Mutating a nanobody against a RelE/ParE family toxin

The target was a type II toxin-antitoxin system toxin of the RelE/ParE family, from Sulfurimonas sp.; the sequence used may be one domain of the protein. The site was a largely helical surface with an adjoining strand, where nonpolar side chains lay among polar and charged ones.

Target sequence: MQIIFKDSFSARLDEILDYISEDSVKEALSFNSQLYKKIKDIPLMPYKCRKSTHYNNDNIRDLIFKGYTIAYLVGHEHIVILGILKYRQTF

Starting nanobody (VHH) sequence: QVQLVESGGGLVQAGGSLRLSCAASGSDFSIIEMGWYRQAPGKQREVVATSLLGGLILYADSVKGRFTISRDNDKNTVDLQMNNLKPEDTADYYCRAETLTSSGILNDYWGQGTQVTVSS

Here is the predicted structure of the unmutated complex.
């Protein structure tokens, strides 16, 4: 199962990494590498993560990582990484 | 499999310039980071300049304004233009690529290194 990254994900991740890099470039690069380590494992159990709180579609899932939400779509032969947002709790 | 080929190091006087080049061979992978790191005698390896999947470029504070990274996605190359070189820039310079293959394998590749020596 292939992983596809939408431009909306890459652009938002760049914004997050740029923000982290103001304090530490090393930390921004560590964040980037650790995030991709989590993303690469999505095809092993595509539905393990909870249903997306931003979409009304059971095939869209939310991966939570270091206070961020990564929304992805489980397609027929692809995982599509849709975006990344600051994690929000409703309480 | 990815192989990194580096070139461009050498000896230069302070105030001079060098251009480093790195080419990543192969296909069927996404490069999620590609850039330049350095290790000076008695110091730990540190990022110099690197580019990320979305196009963000990050520089160490010590090189901002003097070094420029450029990436060619068609050739899978990353070049580092180093201007106004200082003796403190003396180090071994390493190309690094972090890749994600189409089969979901995450790999970390380092070049052999190239020595840059800046004399006063």

Residues are numbered sequentially along each chain, not by an antibody convention. All structures and effects described here came from computation, and none from experiment. Each mutant was made from the best design so far, called the template, and compared with it.

In the starting model, the binder's CDR2 loop lay across target F5, D14, L17, D18, S21, V25 and L29, and framework residue V47 also touched target L29. CDR1 met target Y36, while CDR3 reached target F5, S33, Y36, K37 and K40.

1. In terms of binding the target, L58→S was predicted to make the binder far inferior to the template. Binder L58, in CDR2, had rested against target S21, V25 and L29, whereas the serine mutant could not be placed on the target with confidence. Serine is small and polar, so it probably left the nonpolar valine and leucine poorly covered. The starting design remained the template.

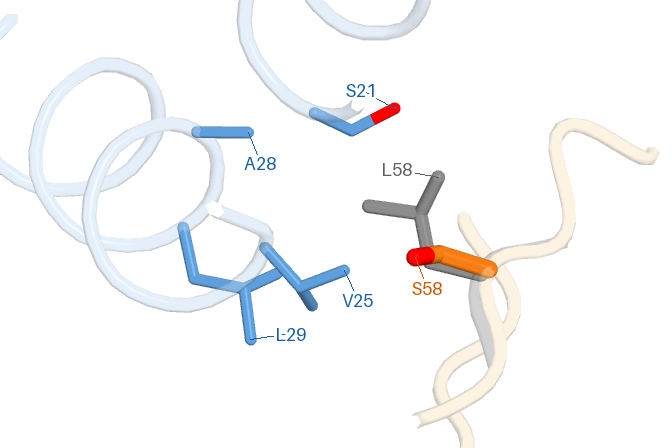
L58→S overlaid on the template's pose near target S21, V25, A28 and L29, with the old side chain gray, the new one orange and target residues blue. These views use one predicted model apiece and draw its polar contacts as dashes; the text follows the consensus of the predictions, so the two can differ.

2. When G54→R was set against the template, the predicted advantage in binding went heavily to the template. Binder G54, in CDR2, had only grazed target S10 and D14, and no reliable complex emerged with arginine. A salt bridge to D14 might have seemed possible, but a charge is useful only if its side chain fits. The loop may have needed the small size or backbone freedom of glycine.

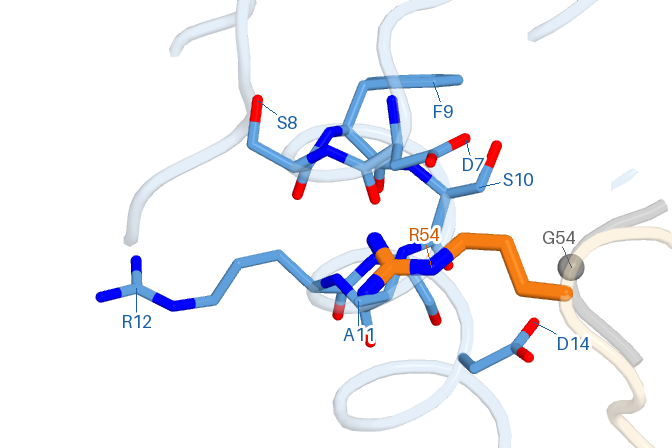
G54→R overlaid on the template's pose beside target residues D7 through D14.

3. The modelled interaction of the L53→V mutant lost much strength against the template. Binder L53, in CDR2, had leaned on the ring of target F5; with valine, the binding arrangement became uncertain. Valine is also nonpolar, but it is shorter and branches next to the backbone, so it may have been unable to reach the ring.

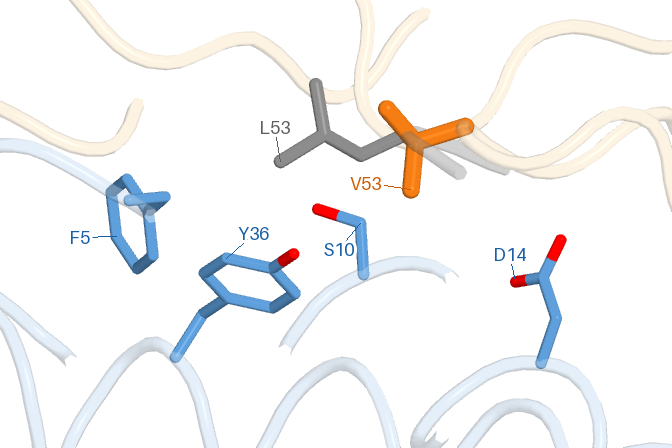
L53→V with target F5, S10, D14 and Y36.

4. Relative to the template, G55→L made the predicted interaction much weaker. The backbone of binder G55, in CDR2, had formed a hydrogen bond to target D14, and the mutant had no dependable placement. Leucine retains the same backbone groups, but its bulk or its narrower range of backbone angles could have pulled them away from the aspartate.

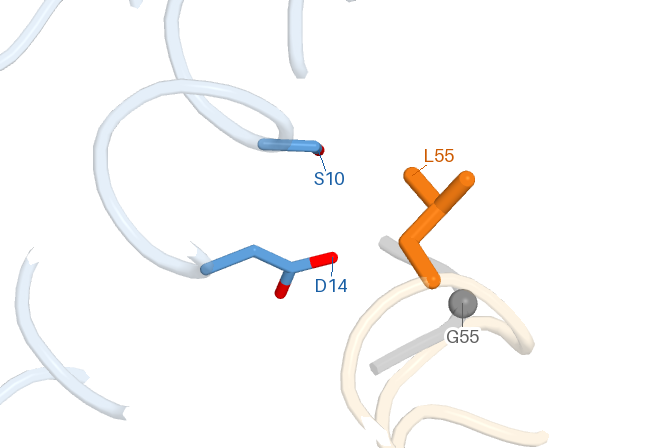
G55→L overlaid on the template's pose next to target S10 and D14.

5. L56→Q, compared with the template, produced far looser computed binding. Binder L56, in CDR2, had hydrogen-bonded to target D14 through its backbone while nestling against D14, L17 and D18. The glutamine mutant yielded no convincing complex. Although the flanking aspartates made the patch look polar, covering target L17 with a nonpolar group was probably the more important task.

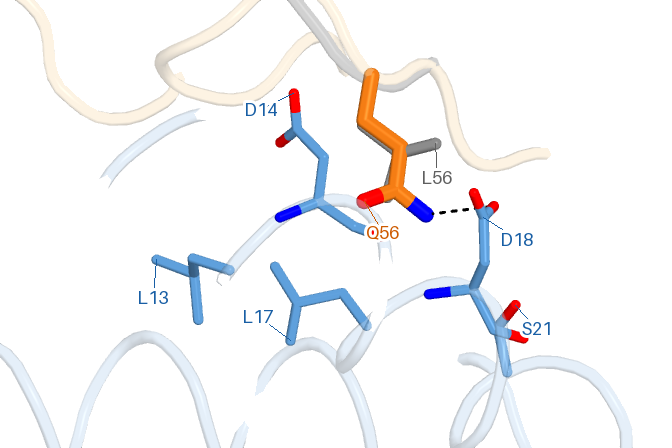
L56→Q with target L13, D14, L17, D18 and S21.

6. As a binder of the target, the L58→N mutant was expected to be greatly inferior to the template. No trustworthy arrangement replaced the contacts of leucine with target S21, V25 and L29. Asparagine resembles leucine in outline but ends in an amide, which is costly to bury without hydrogen-bond partners. The result suggested that shape alone was insufficient here.

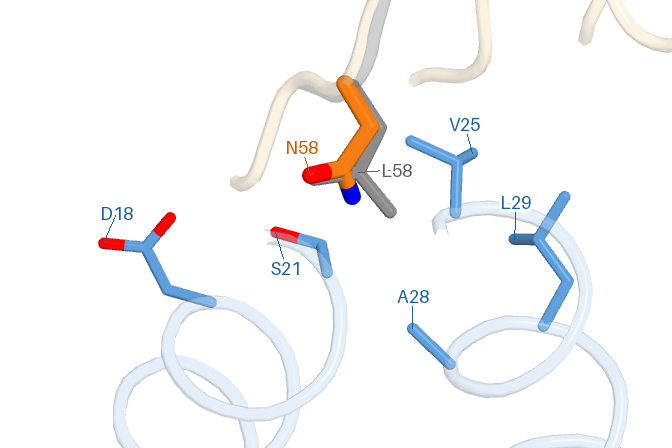
L58→N overlaid on the template's pose near target D18, S21, V25, A28 and L29.

7. Between I32→L and the template, the template held a large advantage in predicted binding. Binder I32, in CDR1, had lain against target Y36, but the leucine mutant could not be positioned reliably. These isomers differ only in where they branch. That might have altered the fit against the tyrosine or the shape of the loop, though the contacts did not explain so large an effect.

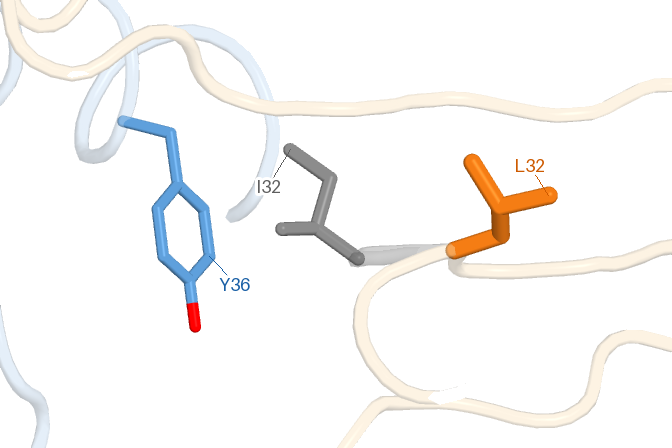
I32→L overlaid on the template's pose beside target Y36.

8. The interaction computed for the L58→F mutant fell far below the strength of the template's. Its placement was doubtful, even though phenylalanine preserved the nonpolar character that leucine had presented to target S21, V25 and L29. The broad, rigid ring was presumably too large or wrongly shaped. Together with serine and asparagine, it suggested that both fit and low polarity mattered.

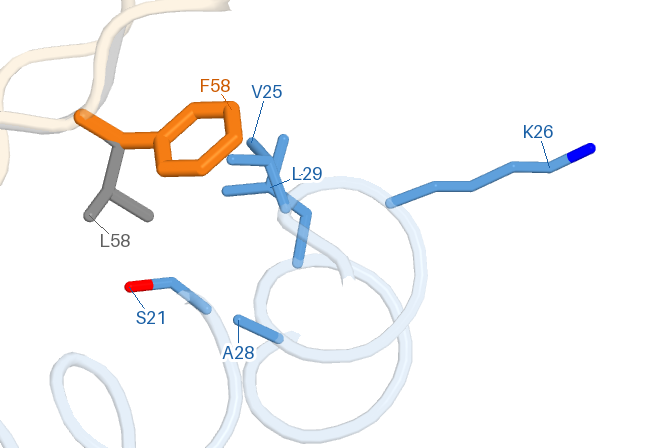
L58→F overlaid on the template's pose near target S21, V25, K26, A28 and L29.

9. Relative to the template, L56→N made the modelled interaction with the target much weaker. The leucine's contacts with target D14, L17 and D18 gave way to an unresolved binding arrangement. Asparagine is a shorter amide than glutamine, yet it fared similarly, pointing to the loss of nonpolar surface as their likely shared problem.

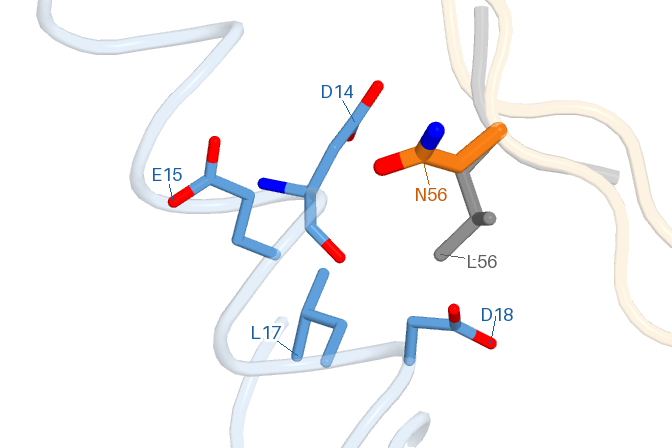
L56→N overlaid on the template's pose near target D14, E15, L17 and D18.

10. G55→Y produced much looser predicted binding than the template. Where glycine had offered its backbone to target D14, tyrosine left no credible model of the complex. Its hydroxyl could in principle have bonded to the aspartate, but the shared outcome with leucine suggested that this part of the loop could not accommodate a bulky side chain.

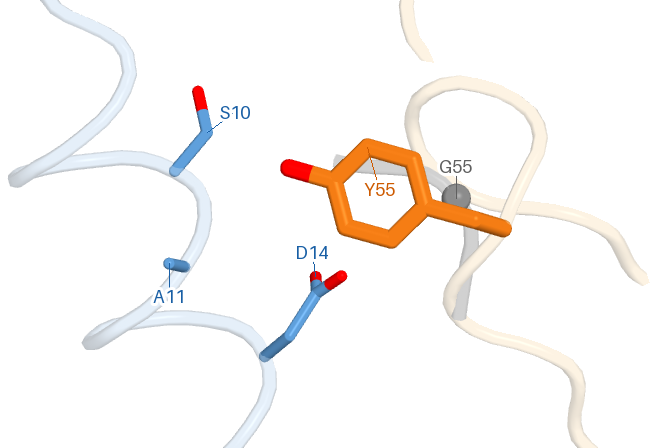
G55→Y overlaid on the template's pose near target S10, A11 and D14.

11. In binding the target, L56→P presumably made the nanobody far inferior to the template. This mutant also lacked a well-defined placement. Proline has no backbone NH to donate to target D14, and its compact ring offers less reach toward L17. As with the amides, leucine's packing was probably lost, here with the added burden of a constrained backbone.

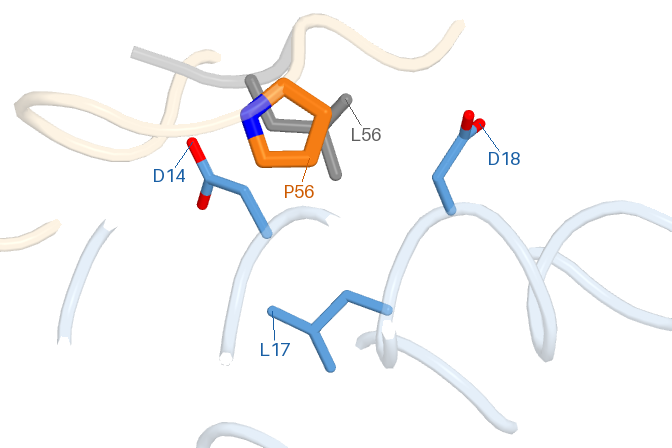
L56→P overlaid on the template's pose near target D14, L17 and D18.

12. Comparing L100→F with the template gave the template a wide advantage in computed binding. Binder L100, in CDR3, had touched target F5. Phenylalanine kept that contact and reached target I3 and K40 as well, but binder L53 lost its own contact with F5. The larger ring may have disturbed the way CDR2 and CDR3 shared this residue. Added contacts at one position therefore need not improve the whole interface.

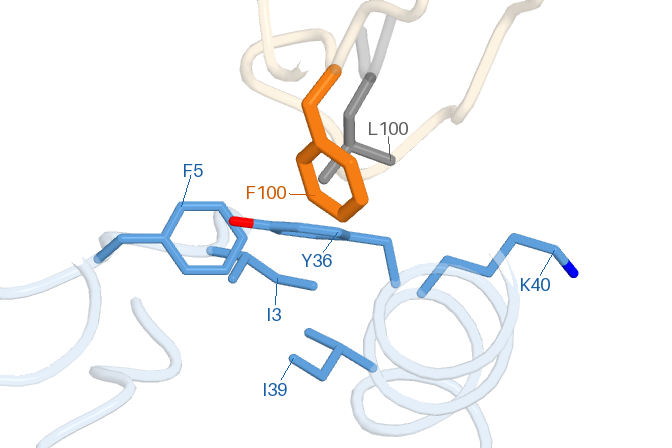
L100→F with target I3, F5, Y36, I39 and K40.

13. The predicted interaction of the G104→N mutant gained greatly in strength over the template. Binder G104, in CDR3, had merely brushed target K40. Asparagine formed a hydrogen bond to the backbone of target M1 and settled against I3. An amide can both donate and accept hydrogen bonds, which suits exposed backbone, and it probably gave the loop a new anchor at the target's N terminus. This mutant became the template.

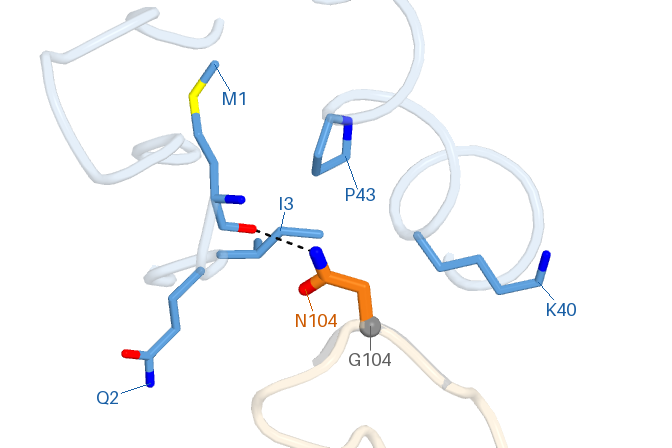
G104→N with target M1, Q2, I3, K40 and P43.

14. Relative to the new template, E98→M made the predicted interaction stronger. Binder E98, in CDR3, had both hydrogen-bonded to and pressed against target S33. Methionine kept only the packing, while binder N104 gained a hydrogen bond to the backbone of target I3. Removing a charged group from water is costly, and a serine hydroxyl may not have repaid that cost, whereas methionine could occupy the space without a charge. The design carrying both N104 and M98 became the template.

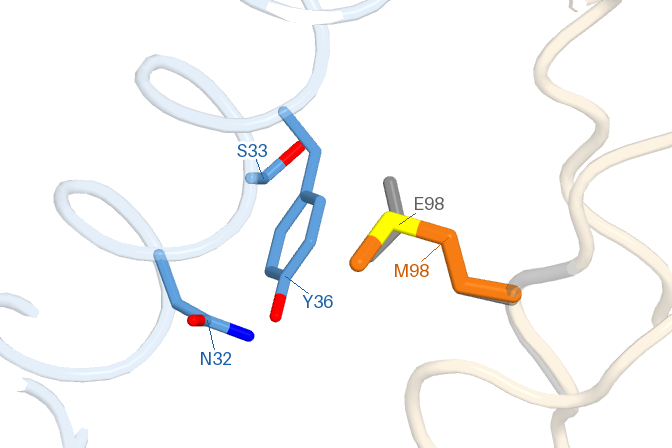
E98→M with target N32, S33 and Y36.

15. L58→A, when compared with this template, produced far looser modelled binding. Leucine had still covered target S21, V25 and L29, and the alanine mutant had no secure placement. A methyl group is nonpolar but was probably too small to span this patch. The accumulated CDR3 mutations did not make up for its shortfall.

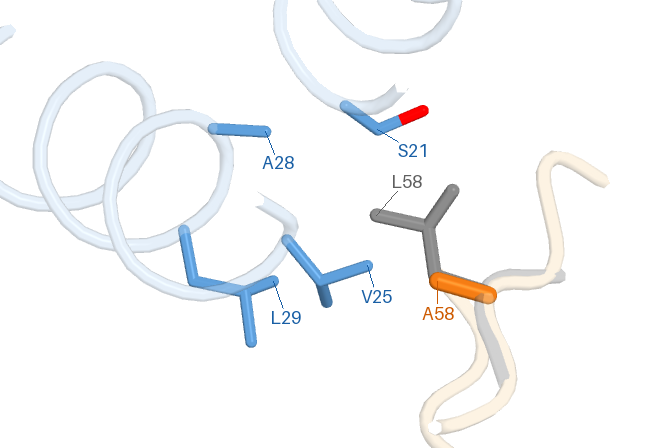
L58→A overlaid on the template's pose near target S21, V25, A28 and L29.

16. In terms of predicted binding, L53→F left the binder about on par with the template. Binder L53 by then contacted target Y36 as well as F5. Phenylalanine retained only F5, and binder N104 lost its hydrogen bond to target I3. Set beside the valine result on the earlier template, this suggested that the position needed enough nonpolar reach to meet F5, with no evident benefit from a ring. Leucine was retained.

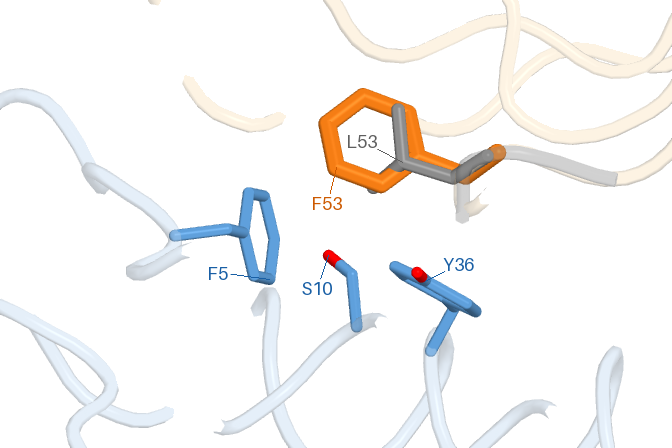
L53→F with target F5, S10 and Y36.

17. T99→V against the template was essentially a tie in computed binding. Neither residue at this CDR3 position touched the target consistently, and the two are similar in shape. Elsewhere, binder L100 gained contact with target I3 while N104 lost its hydrogen bond to that residue. These shifts had no clear net effect, and the mutation was not kept.

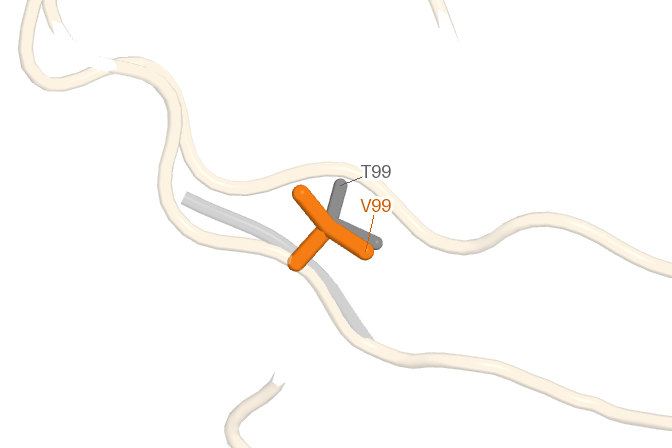
T99→V, with no target residue close enough to be drawn.

18. The modelled interaction of the F29→Y mutant kept roughly the strength of the template. Binder position 29, in CDR1, had no lasting contact with the target before or after, so the added hydroxyl had no evident partner there. The hydrogen bond from binder N104 to target I3 again disappeared without clear penalty, suggesting that it was marginal and unlikely to explain the gain from E98→M. The template was unchanged.

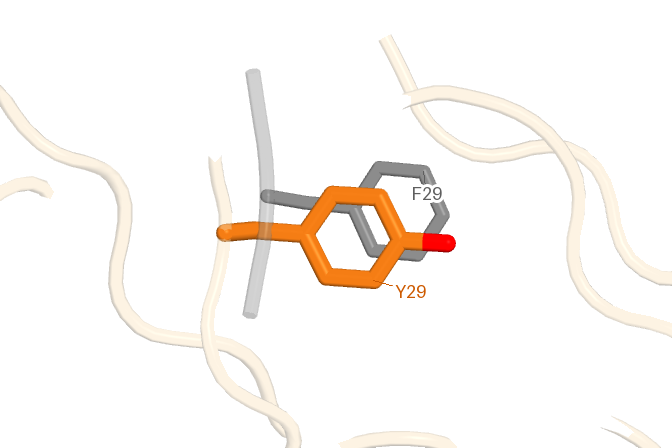
F29→Y, with no target residue close enough to be drawn.

The best design was the mutant from paragraph 14, carrying G104→N and E98→M. Its interface was modelled with confidence, and it was predicted to bind far better than the starting nanobody.

Final nanobody sequence: QVQLVESGGGLVQAGGSLRLSCAASGSDFSIIEMGWYRQAPGKQREVVATSLLGGLILYADSVKGRFTISRDNDKNTVDLQMNNLKPEDTADYYCRAMTLTSSNILNDYWGQGTQVTVSS

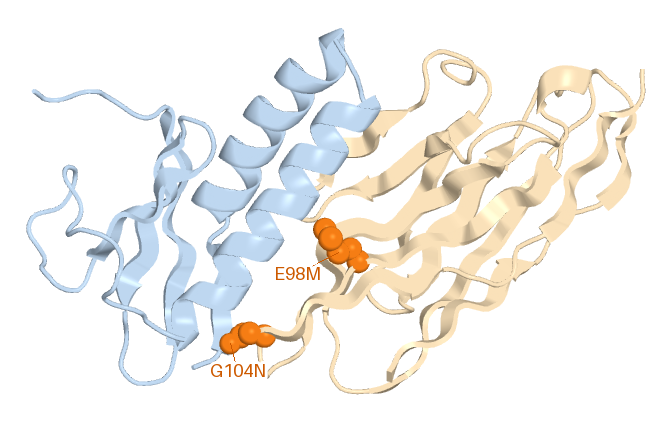
The whole final complex, with the target pale blue, the binder pale orange and the mutated side chains M98 and N104 as orange spheres.

For this target, the predictions favored closely fitted nonpolar side chains along the helices: binder L58 over target V25 and L29, L56 over L17, and I32 against Y36. Target F5 was best served by leucine at binder position 100 and by leucine or phenylalanine at 53. The glycines at binder positions 54 and 55 were preferred to every replacement tried, probably because they let the CDR2 backbone approach target D14. Binder V47, T50, L52 and L106 also made contact but were not tested.

The predicted gains lay in CDR3: an amide at binder position 104 to meet the target's N-terminal backbone, and uncharged methionine at 98 against target S33. The predictions argued against bulk at 54 and 55, amides or proline at 56, smaller, polar or aromatic residues at 58, valine at 53, leucine at 32 and phenylalanine at 100. Conservative mutations at 29 and 99, away from the contact surface, offered no predicted benefit.